Student: Here is the target, a MarR family DNA-binding transcriptional regulator from Actinomycetes: MPSRRTNARTVAPPVTDELVDSVLAASRALVALSARSIATAPEVTLPQFRMLVVLDSGARNLSALAEALDVAPSTAMRMVDRLVDAGLVERRVQPEDRRQTLLRLTTRGHRTVQKVTGYRRRELATVLAQVDPAQREAVGQALTAFAHAAETVWGSVATDETVATLP

And here is the starting design, an 81-residue minibinder: SALAQVVKQYLLSGDPPAFLSKKKLRKLVNEDGEVDPELERIVEEFLDEVNNNPDITVEQAIEAAERFADRVEEYRRRRRQ

A model of the two together, with the target as the first chain:
Amino acid sequence: MPSRRTNARTVAPPVTDELVDSVLAASRALVALSARSIATAPEVTLPQFRMLVVLDSGARNLSALAEALDVAPSTAMRMVDRLVDAGLVERRVQPEDRRQTLLRLTTRGHRTVQKVTGYRRRELATVLAQVDPAQREAVGQALTAFAHAAETVWGSVATDETVATLP
Amino acid sequence: SALAQVVKQYLLSGDPPAFLSKKKLRKLVNEDGEVDPELERIVEEFLDEVNNNPDITVEQAIEAAERFADRVEEYRRRRRQ
């Protein structure tokens, strides 16, 4: 009778459900924070905020912007028109070759993004202040390790540098 | 579900193209790398709802992410029988 029908792991322990549940709980808190942070800029909708974040990493033509947001070009055009009318985005015509217009944030557009991301940073600092000081470095190291592993498993497209804008 | 949380975080973080493009989302939900028309439709409908609605609210996007994750899990259950 085989006494070892199923092998046991002898190298590293498996990921437990308790560990996964801990990550899910943290994720729910982070999603709630992100939602509250966007509410600090009620002058923009969620898609407009996402467009501002993409442009905060650098100016883009309309086609590149639509691709970055995975939206139809006509949708991107309408969103850009609204943001230009609101003074958050400006167009700069590039007549040299492509007739390409570059889109970039105005100073007010940058400030809108910074209002949201600044709120996130302050709230995270408040939450971390509730963590036992002796544990804060370990929390930071664990989160850095998680982010690195997630990037490996899920990949980034490569690209862009990312601004790593915080959630 | 874990899928729902990943999708919500992406929608709200402001870095959607690199992570939740159609290609990435397809990879995230496919178990075997094969393209299935039903799963493709689920992905396309979700991306259209959240990316091509310029007036979508944060609450609506969160709800859409929950519905998307539910549809993917239901599809997975039927496929495994």

Where do they meet?

Tutor: All structures and binding outcomes here are computed, not measured. The site is mostly helical. The binder's first helix lies along target Ser27, Val31, Ala35 and Ile38, while binder residues 51 to 56 face a more polar region that includes target Arg50, Asp70 and Arg82.

Student: In the first trial, does p.Lys8Arg + p.Lys24Arg + p.Asn53Tyr bind better or worse than the starting design?

Tutor: Far worse, by prediction. Originally, binder Lys8 rests on target Val31, Lys24 on target Val157, and Asn53 grazes target Pro47. The variant has no reliable placement, so its contacts can't be read, and no single mutation can be blamed. The start remains our working design, the best so far.

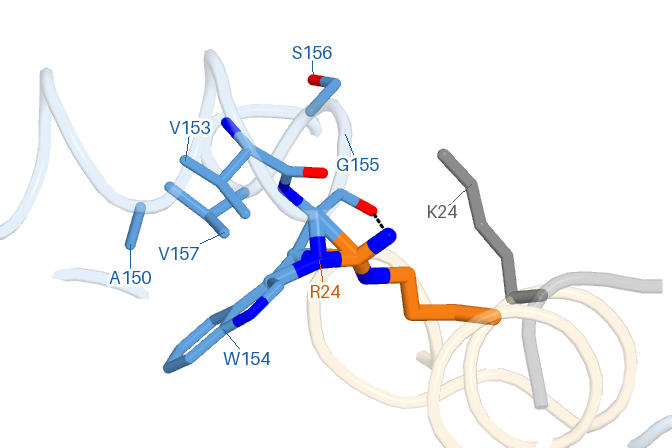
The p.Lys24Arg site near target Trp154 and Val157, with the old side chain gray, the new one orange and target residues blue. Here and below, any dashes link polar atoms that lie close in one sampled model; the description keeps to bonds found in a majority of the models.

Student: Is p.Gln9Leu predicted to bind more strongly?

Tutor: No, it appears comparable, and isn't kept. Binder Gln9 only brushes the target helix, whereas leucine packs against its nonpolar Leu30 and Val31. Binder Ser13 gains a backbone hydrogen bond to target Arg120, but Lys22 loses one to target Asp70, so the changes may cancel.

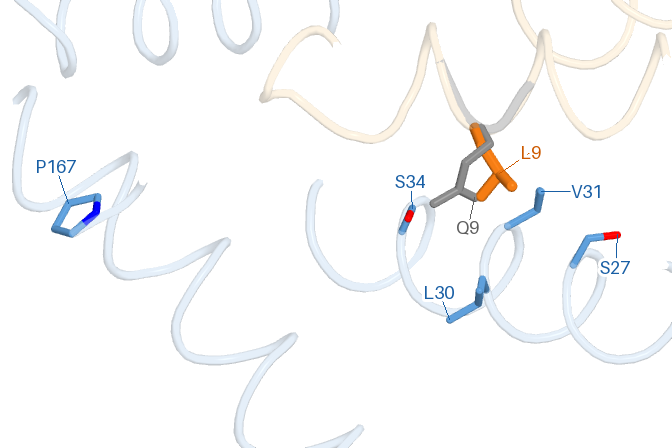
The p.Gln9Leu site beside target Leu30 and Val31.

Student: Does p.Pro54Phe make the binder stick better?

Tutor: No, predicted binding stays roughly level. This binder loop position keeps its backbone hydrogen bond to target Thr45, and the ring adds packing on target Thr75, Arg78, Met79 and Arg82. That may be offset by binder Asn52 losing its hydrogen bond to the target's Ala72 backbone. Proline stays.

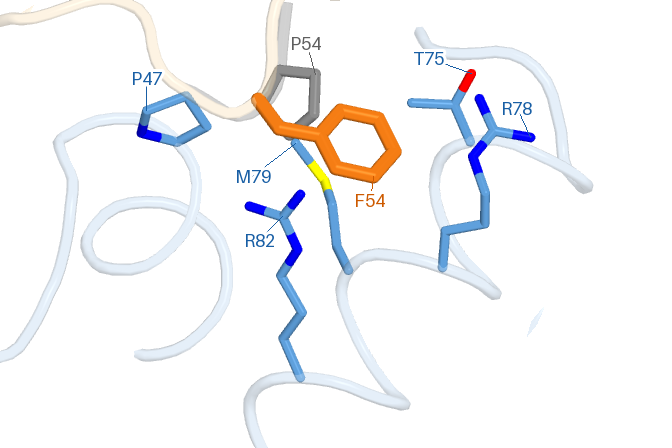
The p.Pro54Phe site with target Arg78, Met79 and Arg82.

Student: Does p.Gln5Asn weaken binding?

Tutor: Yes, in the model it does. Gln5, in the binder's first helix, packs against target Ser27. Asparagine has the same amide but is one carbon shorter, and only skims the surface, suggesting that reach matters. Binder Lys22 also loses its bond to target Asp70. Glutamine stays.

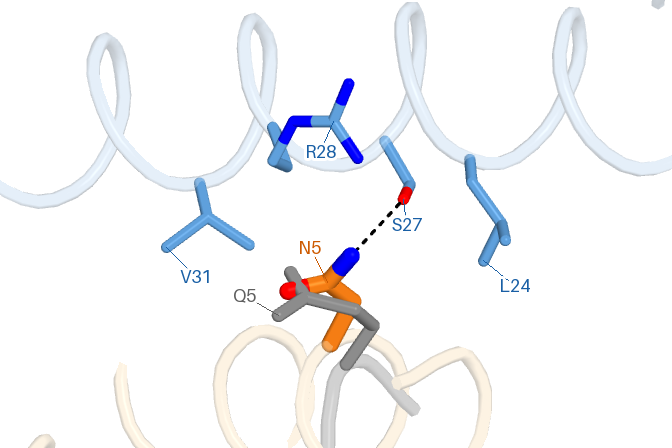
The p.Gln5Asn site facing target Leu24, Ser27, Arg28 and Val31.

Student: Suppose I'm considering ordering p.Lys8Tyr + p.Leu28Phe + p.Leu47Met. Better or worse?

Tutor: Predicted binding drops sharply, so it is set aside. Beforehand, binder Lys8 lies on target Val31, while Leu28 and Leu47, in the second and third helices, lightly touch target Trp154 and Asp70, respectively. Afterward no dependable binding arrangement emerges, leaving the cause open.

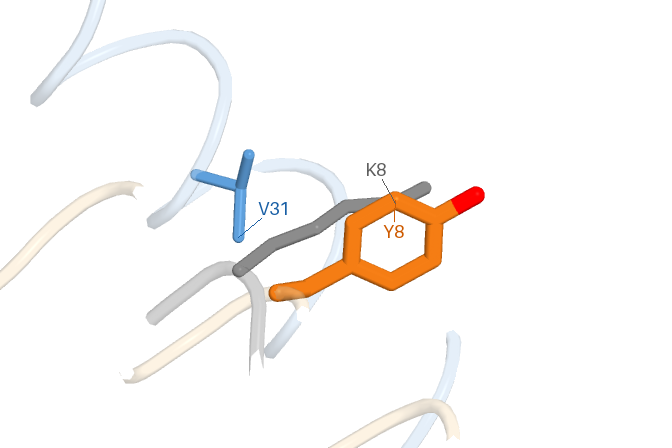
The p.Lys8Tyr site by target Val31, with the variant laid onto the earlier design's pose.

Student: Is p.Leu12Ile expected to bind more strongly?

Tutor: No, more weakly. Binder Leu12 nestles among target Ser34, Ala35, Ile38 and Leu46, and its backbone hydrogen-bonds to target Arg120. Isoleucine picks up target Val31 but loses Leu46 and that bond, and binder Asn52 lets go of target Ala72. Branching nearer the backbone probably fits this largely hydrophobic patch less well. Leucine stays.

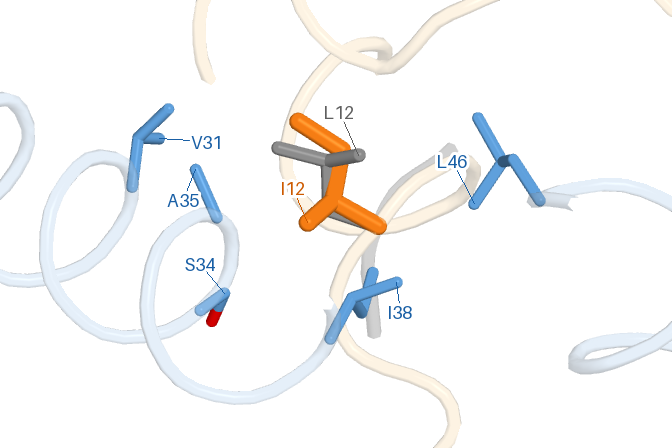
The p.Leu12Ile site among target Val31, Ser34, Ala35, Ile38 and Leu46.

Student: Does p.Lys8His improve the binder's grip?

Tutor: No, it makes predicted binding much worse, and is rejected. Both side chains pack on target Val31, so the contacts don't explain it. Lysine's flexibility or charge may matter. This isolated mutation also makes position 8 a suspect in the earlier combinations.

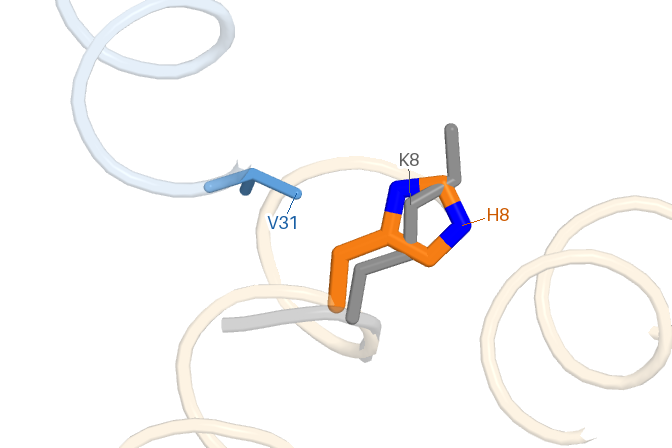
The p.Lys8His site next to target Val31.

Student: Does p.Pro17Ser weaken binding?

Tutor: No, it is predicted to strengthen it, and joins the working design. Pro17, in a binder loop, just grazes target Val157. Serine makes no lasting target contact, and binder Val58 stops packing on target Leu46. Nothing there accounts for the gain, though removing proline's rigid ring might let the loop settle differently.

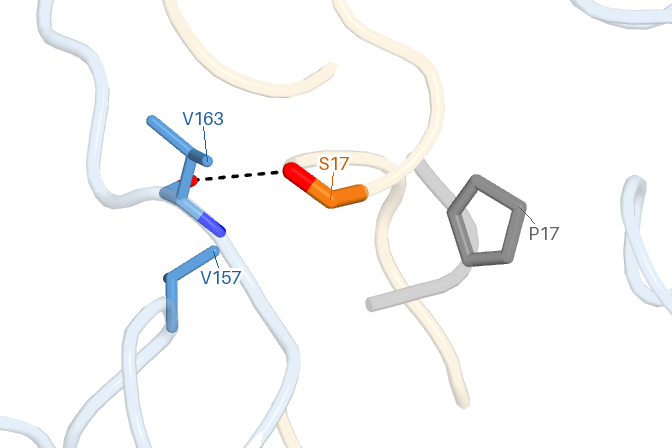
The p.Pro17Ser site near target Val157 and Val163, with the old binder laid onto the new pose.

Student: Is p.Tyr10Met better or worse than this new working design?

Tutor: Neither, it is modelled as about the same. Neither side chain at this first-helix position consistently touches the target. Binder Asn51 gains packing on target Val71, while Pro16 loses it on target Val54. Tyrosine stays.

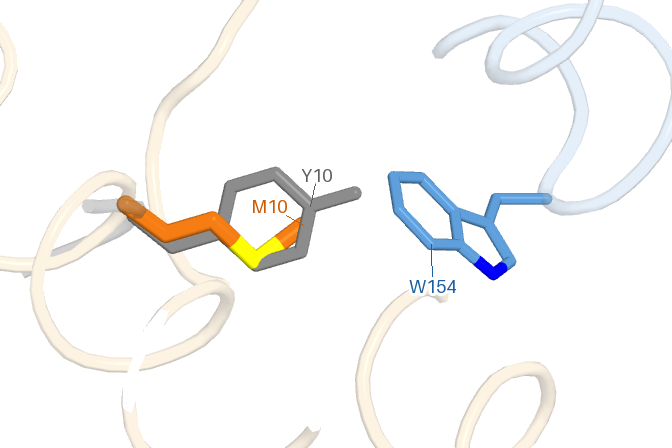
The p.Tyr10Met site, shown with target Trp154.

Student: With Ser17 in place, is p.Gln9Leu predicted to bind more strongly?

Tutor: Yes, and it is carried forward. Binder Gln9 now packs on target Val31, and leucine extends that to target Leu30, plausibly covering more hydrophobic surface. The same mutation was neutral earlier, so its value seems to depend on the background. This time no contact is lost elsewhere.

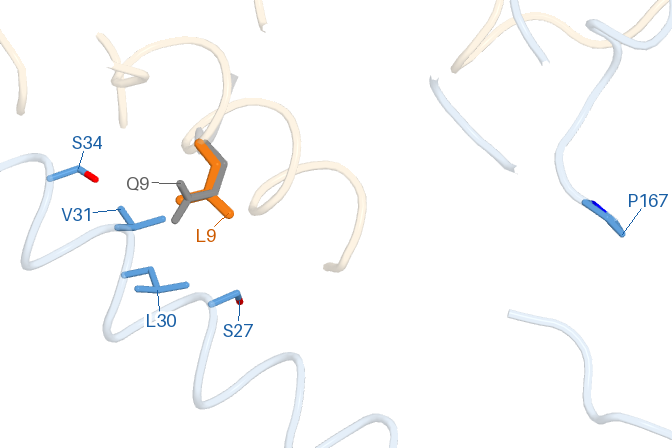
The p.Gln9Leu site in the Ser17 background, beside target Leu30 and Val31.

Student: Does p.Ser21Thr make it stick better?

Tutor: No, computed binding stays about where it was. Ser21, in a binder loop, brushes target Asp70, and threonine, with its extra methyl, also brushes target Ala68. Binder Asn51 gains a hydrogen bond to the target's Leu69 backbone, but the working design is unchanged.

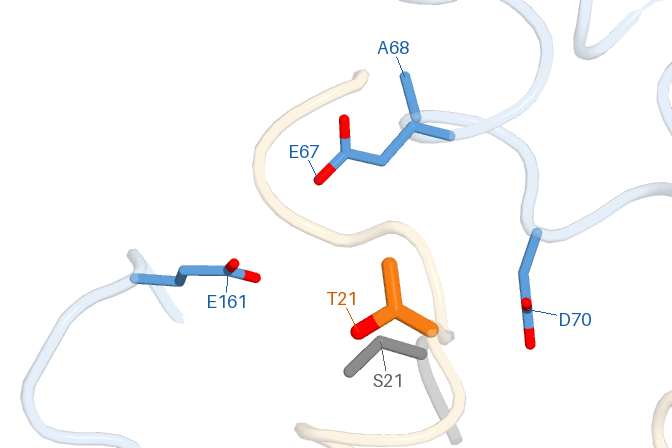
The p.Ser21Thr site near target Ala68 and Asp70.

Student: Does p.Ser13Tyr + p.Asn30Tyr + p.Pro54Tyr weaken binding?

Tutor: Yes, greatly, according to the prediction. Binder Ser13 lightly touches target Phe49 and Arg120, whereas Tyr13 packs on target Ser34 and Arg120 and hydrogen-bonds with Arg120 and the Leu30 backbone. Binder position 30 makes no lasting contact either way. Tyr54 lies on target Met79 and Arg82 but loses the backbone bond to Thr45, and binder Phe19 leaves target Val54. The bulky rings may displace the loops, though we can't say which is responsible. None is kept.

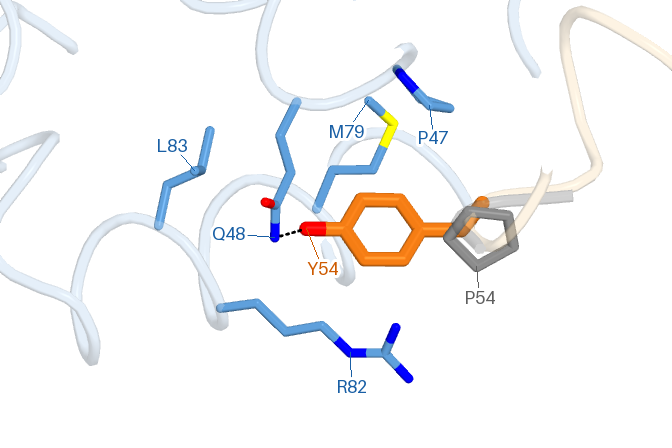
The p.Pro54Tyr site with target Pro47, Met79 and Arg82.

Student: How does p.Leu20Pro + p.Ser21Thr + p.Pro54Glu compare, better or worse?

Tutor: Better; predicted binding improves, and all three enter the working design. Binder Glu54 keeps the backbone bond to target Thr45, packs on target Thr75, Arg78 and Met79, and forms salt bridges with Arg78 and Arg82. Binder position 20 goes from grazing target Arg50 and Asp70 to grazing Leu69 and Asp70, and Thr21 now packs on Asp70. Hydrogen bonds also appear from the binder's Leu11 backbone to target Arg50, and from Asn51 to the target's Leu69 backbone. An acid meeting arginines is an attractive explanation, especially as phenylalanine there was neutral, but no trial isolates Glu54.

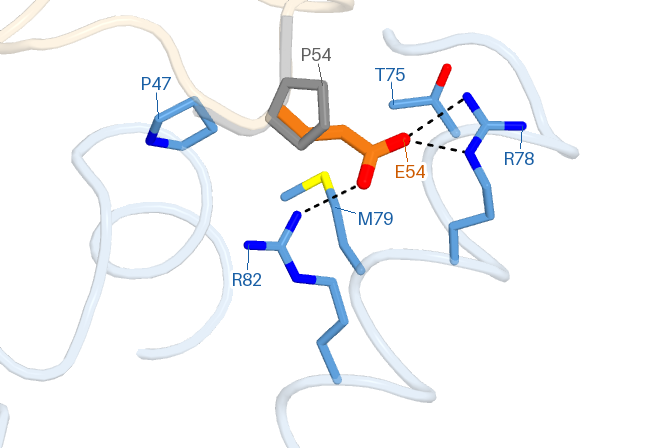
The p.Pro54Glu site facing target Thr75, Arg78, Met79 and Arg82.

Student: Is p.Phe19Leu predicted to bind more strongly?

Tutor: No, it appears comparable. The ring of Phe19, in a binder loop, covers target Arg50, Val53, Val54 and Leu69, while leucine retains only Arg50. Binder Pro20 gains packing on Arg50, and Pro16 loses target Val54. The contacts don't make clear why this costs so little. Phenylalanine stays.

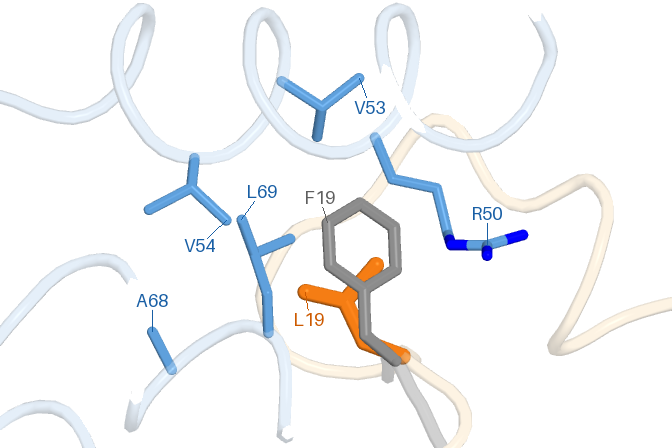
The p.Phe19Leu site by target Arg50, Val53, Val54 and Leu69.

Student: Does p.Lys8Tyr + p.Leu9Ile + p.Asn52Ser help it stick?

Tutor: No, modelled binding is far worse, and the set is dropped. Binder Tyr8 still packs on target Val31, but Ile9 gives up leucine's packing on Leu30 and Val31. The shorter Ser52 loses asparagine's hydrogen bonds to target Thr75 and the Ala72 backbone. Binder Asn51 also loses its bond to target Asp70, although Gln5 gains packing on target Leu24. Any of the mutations could contribute, but every variant replacing Lys8 has fared badly.

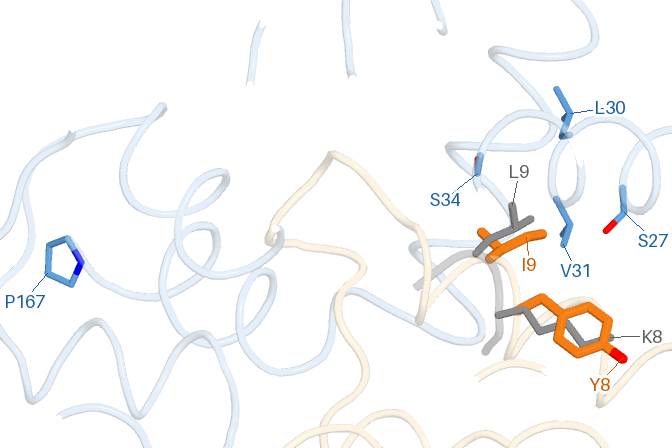
The p.Leu9Ile and p.Lys8Tyr sites beside target Ser27, Leu30 and Val31.

Student: Does p.Leu9Met weaken binding?

Tutor: No, predicted binding looks unaffected. Methionine packs on target Leu30 and Val31 just as leucine does, suggesting that either hydrophobic side chain can serve. The working design keeps leucine.

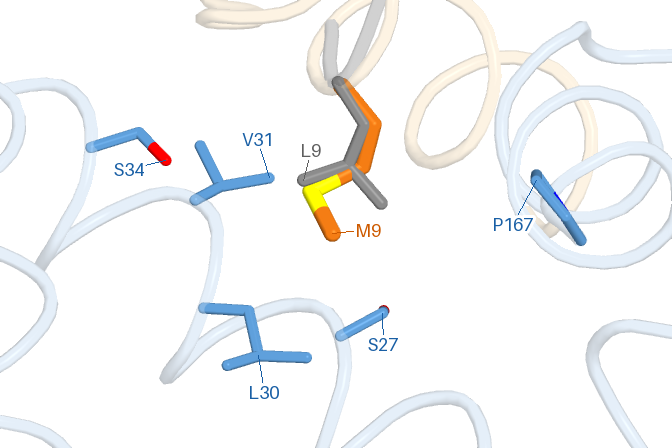
The p.Leu9Met site against target Leu30 and Val31.

Student: Would reverting with p.Thr21Ser be better or worse?

Tutor: Neither, the prediction is about the same. Packing on target Asp70 fades to a light touch. Threonine stays, but this suggests that the earlier combined gain came from binder Pro20, Glu54 or both.

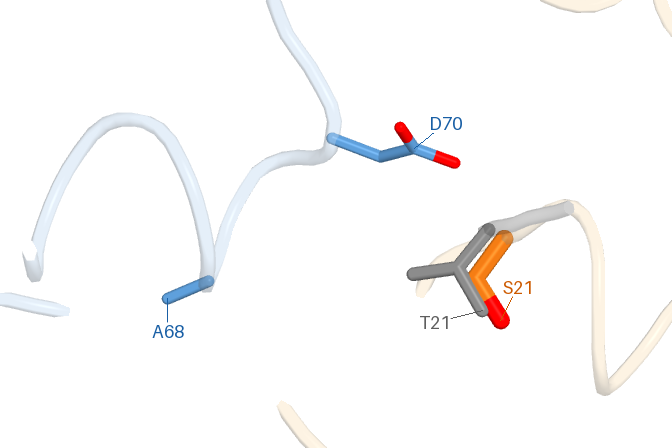
The p.Thr21Ser site near target Ala68 and Asp70.

Student: Is p.Ala61Leu expected to bind more strongly?

Tutor: No, much more weakly. Ala61, in the binder's fourth helix, only just reaches target Leu46, and leucine packs against it. Binder Asn51 gains packing on target Val71, but Leu11 loses its backbone bond to target Arg50. The larger side chain may crowd the interface or the binder's own fold, so alanine stays.

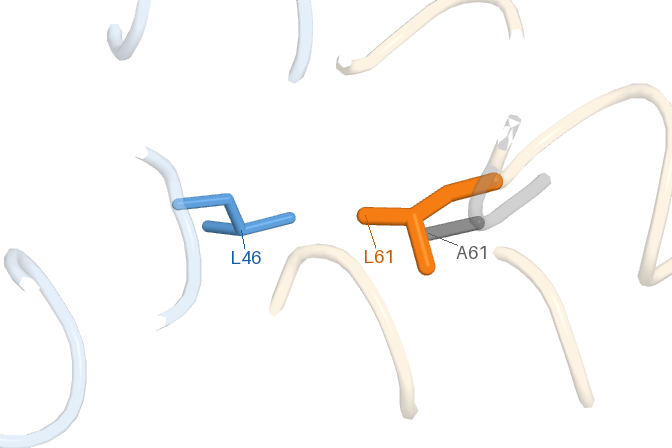
The p.Ala61Leu site next to target Leu46.

Student: Which design is best overall?

Tutor: The one carrying p.Gln9Leu + p.Pro17Ser + p.Leu20Pro + p.Ser21Thr + p.Pro54Glu. It is predicted to bind far better than the start, with a confidently modelled interface.

Its sequence is: SALAQVVKLYLLSGDPSAFPTKKKLRKLVNEDGEVDPELERIVEEFLDEVNNNEDITVEQAIEAAERFADRVEEYRRRRRQ

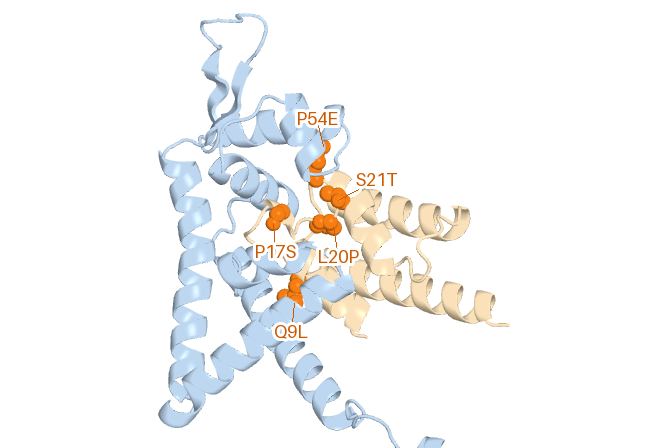
The whole final complex, with the target pale blue, the binder pale orange and side chains that differ from the start as orange spheres.

Student: So what does this target want from a binder?

Tutor: The predictions favor a first helix with glutamine's reach at position 5, lysine at 8, leucine or methionine at 9 against target Leu30 and Val31, and leucine at 12 against target Ile38 and Leu46. In the loops, they favor serine over proline at 17, and Pro20 together with Glu54, whose charge complements target Arg78 and Arg82. Binder Asn51 and Asn52 supply hydrogen bonds around target residues 69 to 75, and Asp55 pairs with target Arg82, though none is tested alone. Binder positions 10, 19 and 21 tolerate the substitutions tried.

The predictions argue against replacing Lys8, shortening Gln5, putting isoleucine at 12, enlarging Ala61 to leucine, or adding tyrosines at 13, 30 and 54 together. Extra packing alone does not reliably improve predicted binding to this target.